# A helical minibinder against FlhC

The starting design is a 70-residue minibinder that lays two helices against a mostly helical surface of FlhC, a flagellar transcriptional regulator from Ferrovum.

Target sequence: MSTKRDLQQEIFRYRQAEKLLSLGARVPVVMDMTHLSSWFLRKLSLEINGKAPSKGQIPNSDQWYLRRKNLLQSSLFCQIYQRLEKVTEESVDDCTLLVEGYIQWRCWIQSCGLSPQLTLDRAWWLVKSLKIKNLQQCRCLGCQARYLQPWARVRHSYRCPECRSSIGKKSHADAGRISSYQAYV

Starting design: LEELLDKLAKELTEAFKRIAQAHGVDLDTPEGLAKFERDFEEHFKDVKIMMRIIIRVDRENGNNNDDDDN

Co-folded model of the target and the binder:
């Protein structure tokens, strides 16, 4: 028999599922975050979005974030998410952190006239990859910006493609344009 | 550009402050508020640095297609 506290928790999960679905999350992502049944979430998606949930694979690769096209916006999202996580001192649930971090990141990108490159599902997987230590952020010695890198990367020696390219007249390891350097990262 | 980034940074700070307060972080004392604002200022630098790079790279990619800004 559910207690009153258990019922209140379930109502909270329904509200979070509604938010995730309205932001475009696919059912497996919402199930991971809310622990609600697939049947219920498919029904809720139809009511909220007016159509059945999208079919297709959810994100499962860290390499997508490391590609040149995706690296910068993904790195920015991590900075916004991790700062929110820090200032709330673990008093906020993971779903709220993801949703609020994504909304703020999207606002920054769109306000500057750019197209968001991350879907909510991509942001969800990125947070998981940070927590399980597949990816980390490294500060570039040149520009001081923080970039996503594989966990095995030595943090204190990192220089980003921008800094190597801009001063690369003297570089001995500067064989790379952005594309060849991005493949190494 | 810097005016836009400063505006967005201010809006981000206010949003995070509201979220933190709603979830029980103590910002009611002058010491708690001052600590929050100092801690957030370092975050401003990192976010603004990355955003400047994002905008610069986007402009460089866009120059291949369109150089008239009329």
């Amino acid at each position: 028999m559910s207690t009153k506290r258990d019922l209140q928790q379930e109502i909270f999960r329904y509200r979070q599922a509604e938010k995730l679905l309205s932001l475009g999350a696919r059912v497996p992502v919402v199930m991971d975050m809310t622990h609600l049944s697939s049947w219920f979430l498919r029904k809720l998606s139809l009511e909220i979005n007016g159509k059945a949930p999208s079919k297709g694979q959810i994100p499962n690769s860290d390499q997508w974030y490391l590609r040149r096209k995706n690296l910068l916006q993904s790195s920015l999202f991590c900075q916004i998410y991790q700062r929110l996580e820090k200032v709330t001192e673990e008093s906020v649930d993971d779903c709220t952190l993801l949703v609020e971090g994504y909304i703020q990141w999207r606002c920054w990108i769109q306000s500057c006239g750019l197209s968001p490159q991350l879907t909510l599902d991509r942001a969800w997987w990125l947070v998981k990859s940070l927590k399980i230590k597949n990816l980390q952020q490294c500060r570039c010695l040149g520009c001081q910006a923080r970039y996503l890198q594989p966990w095995a990367r030595v943090r204190h020696s990192y220089r980003c493609p921008e800094c190597r390219s801009s001063i690369g007249k003297k570089s001995h390891a500067d064989a790379g344009r952005i594309s060849s350097y991005q493949a190494y990262v | 550009l810097e005016e836009l980034l400063d505006k967005l940074a201010k809006e981000l700070t206010e949003a995070f402050k509201r979220i933190a307060q709603a979830h029980g972080v103590d910002l009611d004392t002058p010491e708690g508020l001052a600590k929050f604002e100092r801690d957030f200022e370092e975050h401003f630098k990192d976010v603004k640095i990355m955003m400047r790079i994002i905008i610069r790279v986007d402009r460089e990619n866009g120059n291949n297609n369109d150089d008239d800004d009329n």

On binder helix 1, Leu5, Leu8, Ala9 and Leu12 gather around target Trp108, while Phe16 and Ile19 cover the area around target Leu84. Binder helix 2 runs past target Arg83, meets Trp108 with Val47 and Met51, and sets Met50 and Ile54 against target Leu72 and Leu76.

All structures and binding outcomes here are computer predictions, not measurements. Each mutant is made from, and compared with, the best design so far, called the baseline.

## Around the edges of the site

D58F is predicted to be harmless. Late in helix 2, binder Asp58 rests against target Leu114. Phenylalanine keeps that contact and also reaches target Lys69, Gln73 and Gln117, but covering these polar residues brings no advantage, and the starting design remains the baseline.

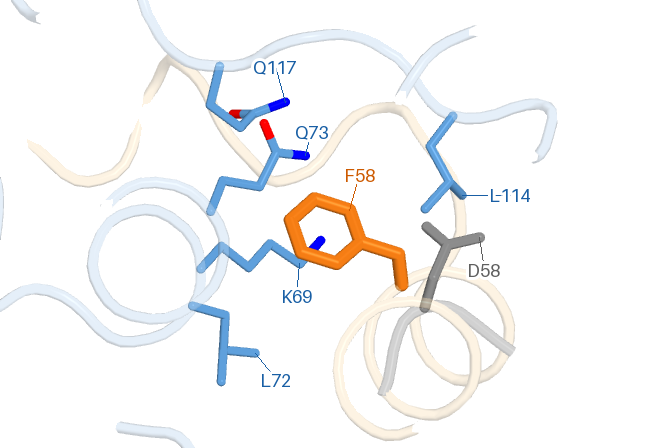
D58F beside target Lys69, Gln73, Leu114 and Gln117, with the old side chain in gray, the new one in orange and target residues in blue. Only one of the repeated predictions is pictured each time, with dashes for its possible hydrogen bonds; the text goes by what most predictions agree on, which may be fewer bonds.

R38K+D39E scores level with the baseline. On binder helix 2, position 38 has no lasting partner on the target with either side chain. Glu39 trades the aspartate's backbone hydrogen bond to target Arg83 for salt bridges with Arg83 and Lys86. Such ion pairs may gain little because water already solvates the charges well.

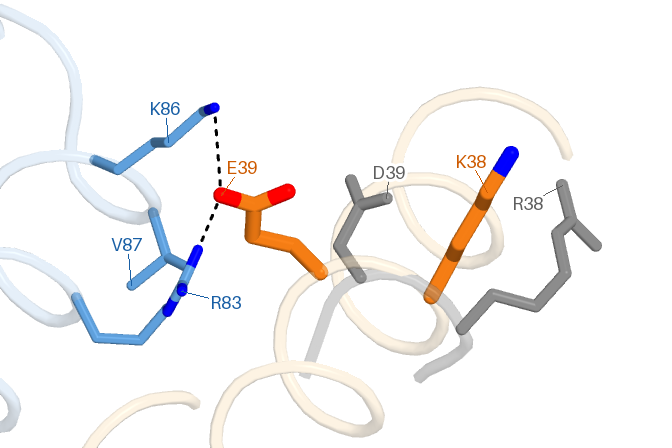
R38K+D39E, with target Arg83, Lys86 and Val87.

## Target Trp108 and the length of helix 2

With A9Q, the modelled interaction is essentially unchanged. Binder Ala9 sits against target Trp108, whereas the longer, polar glutamine only grazes the ring. This small helix 1 contact appears dispensable.

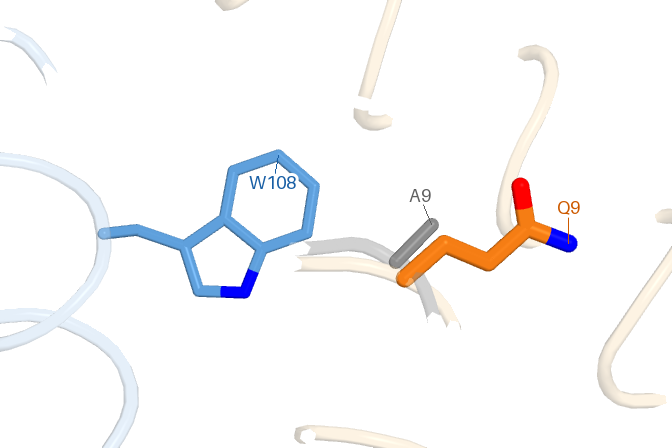
A9Q next to target Trp108.

M51L is predicted to bind more weakly. Binder Met51 spans target Trp108, Ile109 and Cys112. Leucine no longer reaches Ile109, and binder Ala9 and His23 also lose contacts. Both side chains are hydrophobic, so the likely issue is shape: flexible, unbranched methionine can extend where the shorter, forked leucine cannot.

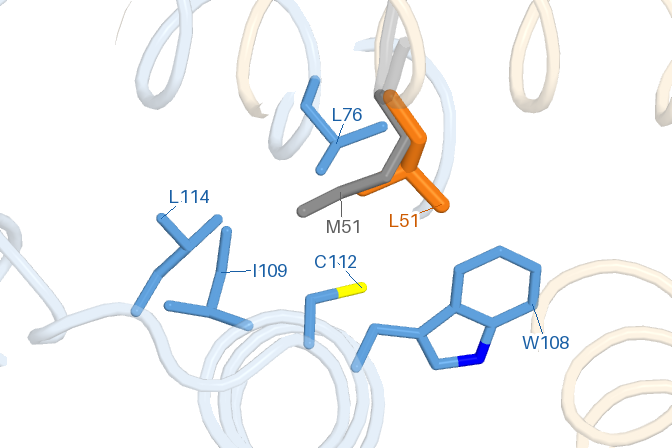
M51L among target Leu76, Trp108, Ile109 and Cys112.

V47T+D58L scores below the baseline. Binder Val47 lies between target Leu76 and Trp108. Threonine keeps Trp108 and makes a backbone hydrogen bond to target Gln79, but loses Leu76. Binder Leu58 meets target Leu114, just as aspartate does. A hydroxyl in a nonpolar spot is the plausible cost, although neither mutation is tested alone.

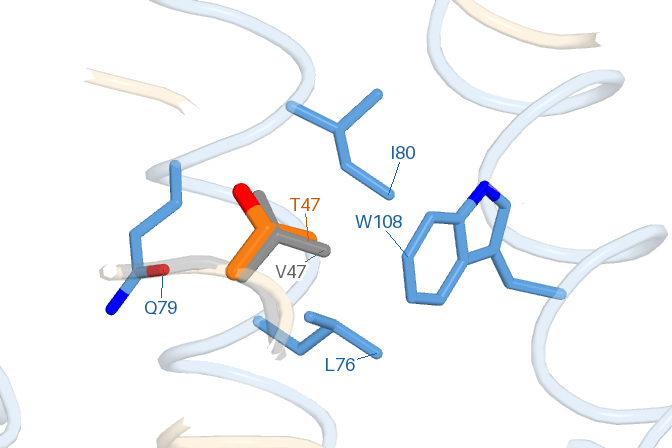
V47T, with target Leu76, Gln79, Ile80 and Trp108.

R56K is predicted to bind about as well as the baseline. Binder Arg56, late in helix 2, only brushes target Glu162, and lysine keeps the positive charge without settling on any target residue. There seems to be little here to lose.

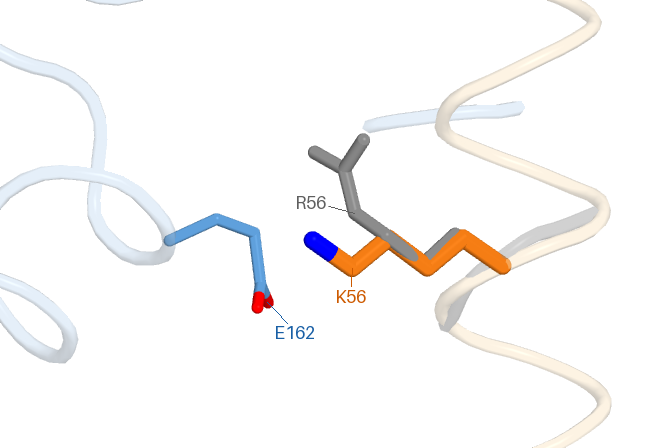
R56K and target Glu162.

I49M+I54N leaves predicted binding about where it is. Binder Met49 adds target Gln144 to the isoleucine's contact with Ala145. Binder Asn54 gives up target Leu76 but stays against Leu72 and Gln73, hydrogen bonding to their backbone. These gains may offset the lost hydrophobic contact, though the share of each mutation is unknown.

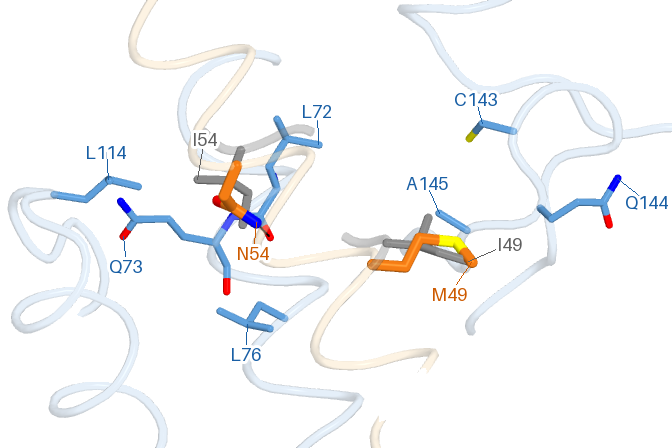
I49M+I54N, with target Leu72, Gln73, Leu76, Gln144 and Ala145.

V47L+M51W is predicted to be harmful. Binder Leu47 keeps target Trp108 but loses Leu76, while binder Trp51 touches Leu76 and Trp108 but leaves Ile109 and Cys112. Binder Met50 also slips off target Leu72. Enlarging two side chains one helical turn apart probably overfills this patch. The starting design is still the baseline.

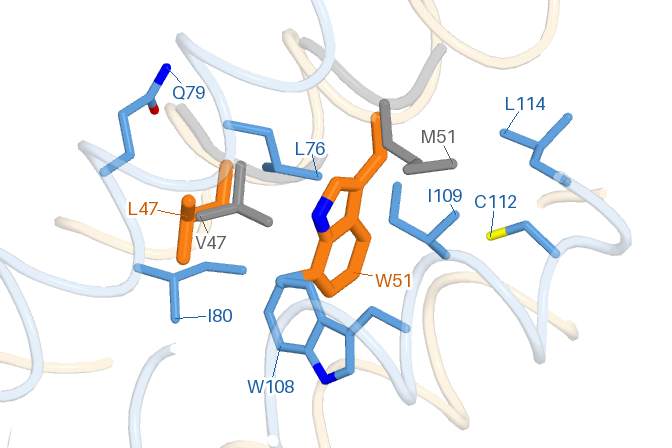
V47L+M51W facing target Leu76, Trp108, Ile109 and Cys112.

F44I is predicted to bind more tightly and becomes the baseline. Neither phenylalanine nor isoleucine at this mid-helix binder position engages the target consistently, and binder Asp39 loses its backbone hydrogen bond to target Arg83. The contacts do not explain the gain. One possibility is that the smaller side chain changes how the binder's own helices fit together.

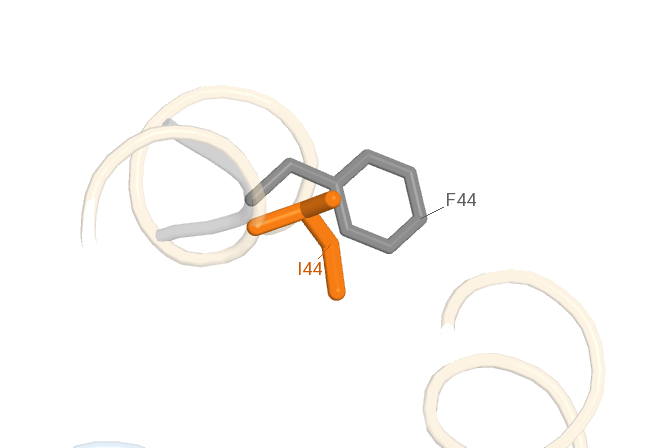
F44I, with no target residue near enough to be drawn.

With I54G, the modelled interaction gets weaker. Binder Ile54 covers target Leu72, Gln73 and Leu76, whereas glycine makes only glancing contact with Leu72 and Leu114. Since asparagine is tolerated here alongside I49M, the likely problem is having no side chain at all, which leaves a gap and makes the helix less stable.

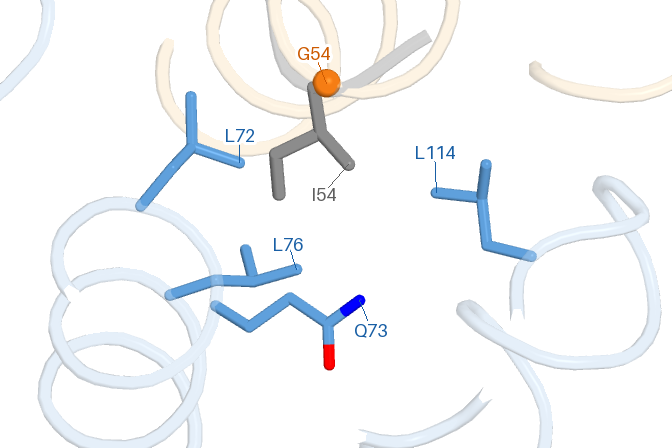
I54G opposite target Leu72, Gln73, Leu76 and Leu114.

## Polar positions on the flanks

E11Q+N64G is predicted to be harmless. On binder helix 1, Glu11 skims target Cys107, and glutamine comes just as lightly against Cys107 and Gln104. Binder position 64, in the tail, has no regular target partner before or after. Both appear peripheral.

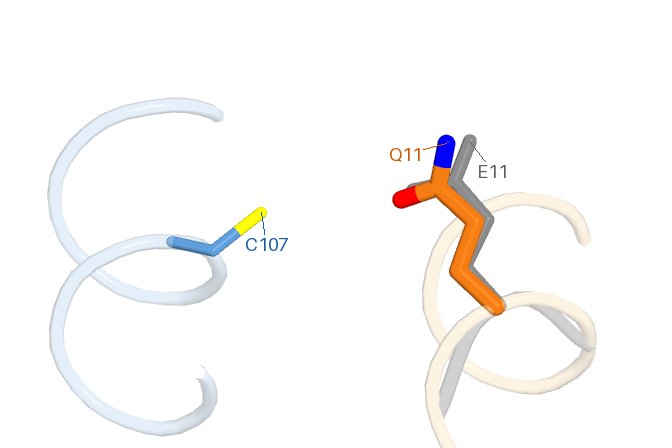
E11Q near target Cys107.

D58N scores about the same as the baseline. Binder Asn58 leans on target Leu114 as aspartate does. Together with D58F, this suggests that the negative charge matters little here. The baseline still carries only F44I.

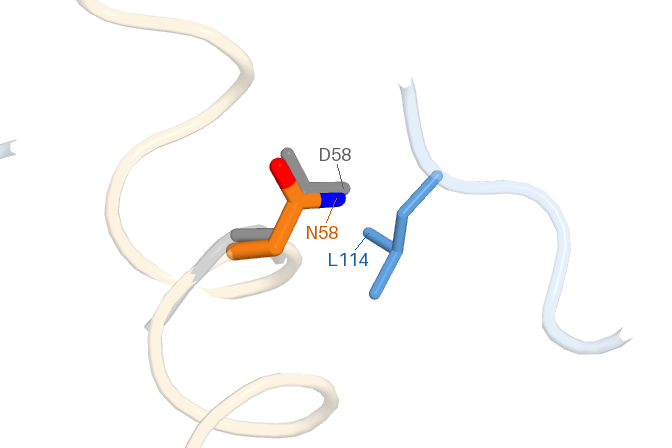
D58N beside target Leu114.

## Both helices, across the site

L12T+H43F is predicted to be helpful, and both mutations join the baseline. Binder Leu12 makes nonpolar contact with target Gln104 and Trp108, while threonine hydrogen bonds to both. On binder helix 2, Phe43 retains the histidine's contacts with target Gln79 and Arg83 and adds Ile80.

Either change could be responsible: a hydroxyl suits a glutamine amide and a tryptophan NH, and a phenyl ring suits isoleucine. Binder Met51 also shifts from target Ile109 to Leu76, so the Ile109 contact is not essential in itself and may not be the whole explanation for M51L.

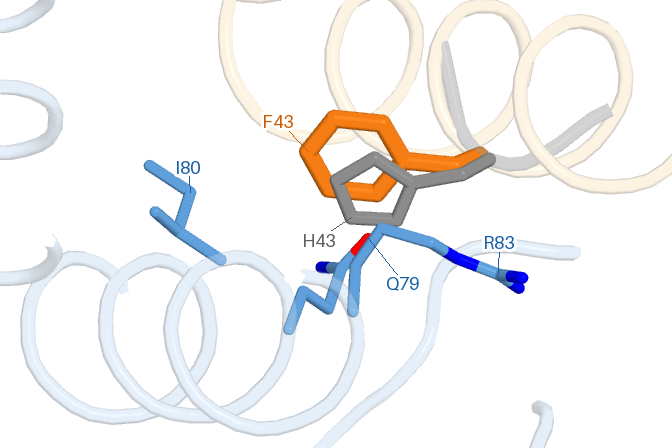
H43F, with target Gln79, Ile80 and Arg83.

R56H is predicted to bind neither better nor worse. In place of arginine's faint contact with target Glu162, binder His56 lies against target His172 and Ala175, and binder Arg52 and Ile53 pick up contacts nearby. Engaging this stretch near the target's C terminus seems to add little.

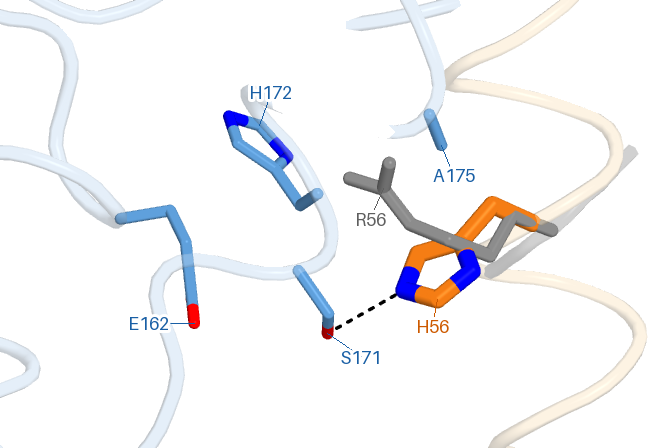
R56H, with target Glu162, Ser171, His172 and Ala175.

L8M+R56N scores on a par with the baseline. Binder Met8 meets the same target residues as leucine, namely Cys107, Trp108 and Ser111, so either hydrophobic side chain appears to serve. Binder Asn56 lacks even arginine's light touch on target Glu162. Neither mutation is kept.

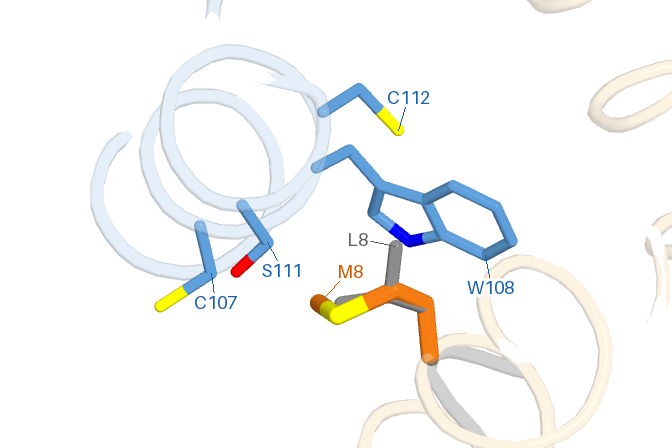
L8M against target Cys107, Trp108, Ser111 and Cys112.

## Target Arg83 and the nearby loop

F40M scores above the baseline and is carried forward. On helix 2, binder Phe40 presses against target Arg83 and Val87, which methionine hardly reaches. The gains appear elsewhere: binder Glu42 forms a salt bridge with target Arg83, binder Asp46 forms one with target Arg146, and binder Phe16 exchanges target Ile80 for Val87. Replacing the rigid ring may let these residues settle more favorably.

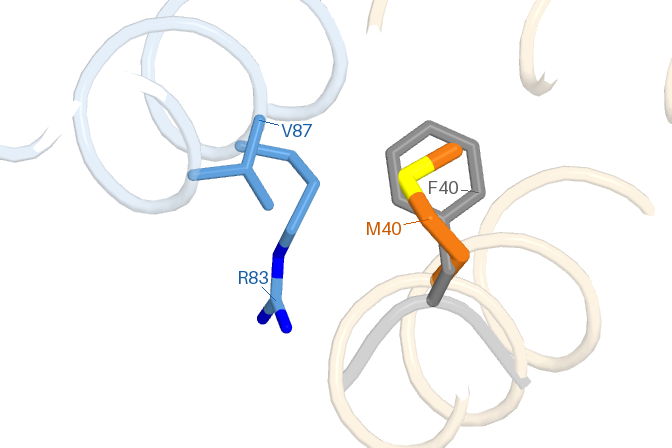
F40M beside target Arg83 and Val87.

With E42D, the modelled interaction holds steady. Aspartate is one methylene shorter than binder Glu42, and the salt bridge to target Arg83 dwindles to a slight contact. That bridge alone is therefore unlikely to account for the benefit of F40M.

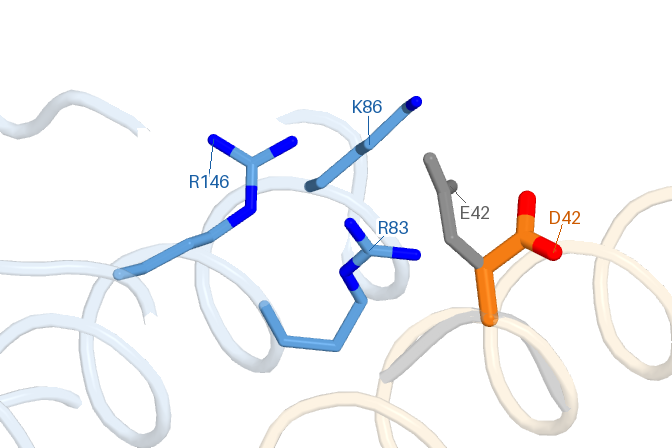
E42D, with target Arg83, Lys86 and Arg146.

H23N is predicted to be harmless, and the baseline stays. At the end of binder helix 1, asparagine reproduces the histidine's backbone hydrogen bond to target Ser91 and its contacts with Ser91 and Val92. The ring appears unnecessary against this loop.

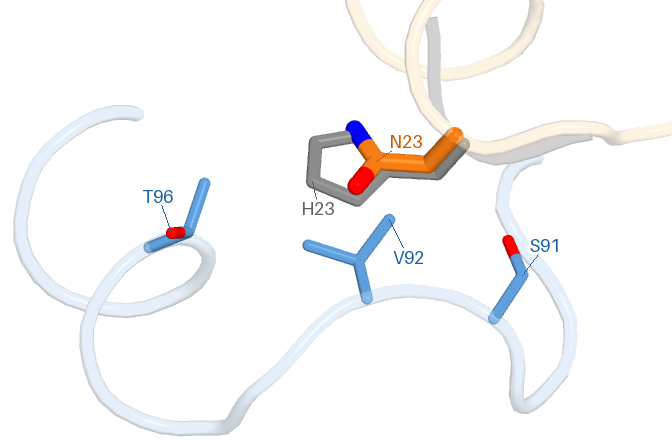
H23N near target Ser91, Val92 and Thr96.

## The whole interface

The best design overall is L12T+F40M+H43F+F44I. It is predicted to bind far better than the starting design, and its interface is modelled with confidence.

Final design: LEELLDKLAKETTEAFKRIAQAHGVDLDTPEGLAKFERDMEEFIKDVKIMMRIIIRVDRENGNNNDDDDN

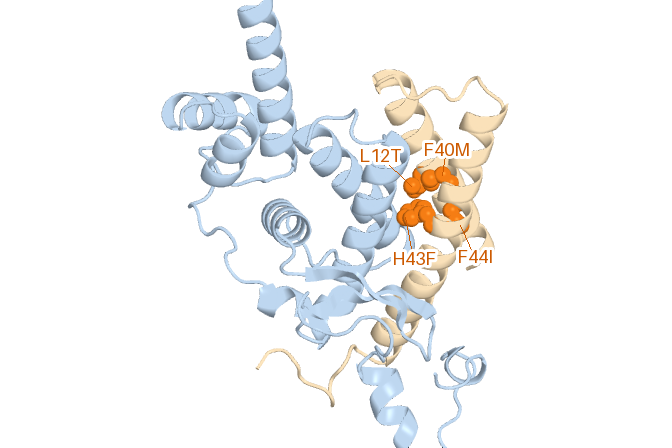
The final complex, with the target in pale blue, the binder in pale orange and the side chains that differ from the start as orange spheres.

The predictions favor a closely fitted hydrophobic face over target Leu72, Leu76, Trp108 and Cys112, supplied by binder Leu8, Val47, Met50, Met51 and Ile54, with Phe16 and Ile19 extending it to target Leu84. Small, nonpolar valine at binder position 47 and flexible methionine at 51 fare best among the variants tried. Position 54 appears to need a side chain, though a polar one can serve alongside Met49.

They also favor, as a pair, binder Thr12 hydrogen bonding to target Gln104 and Trp108 and binder Phe43 reaching target Ile80. At binder positions 40 and 44, methionine and isoleucine respectively are preferred to phenylalanine despite little direct contact. Acidic binder residues 39, 42 and 46 complement target Arg83, Lys86, Arg139 and Arg146, but adjusting their length at 39 or 42 makes little predicted difference, as does adding contacts at 56 or 58.

The changes to avoid, by these predictions, are leucine at binder position 51, glycine at 54, enlarging 47 and 51 together, and probably a polar side chain at 47.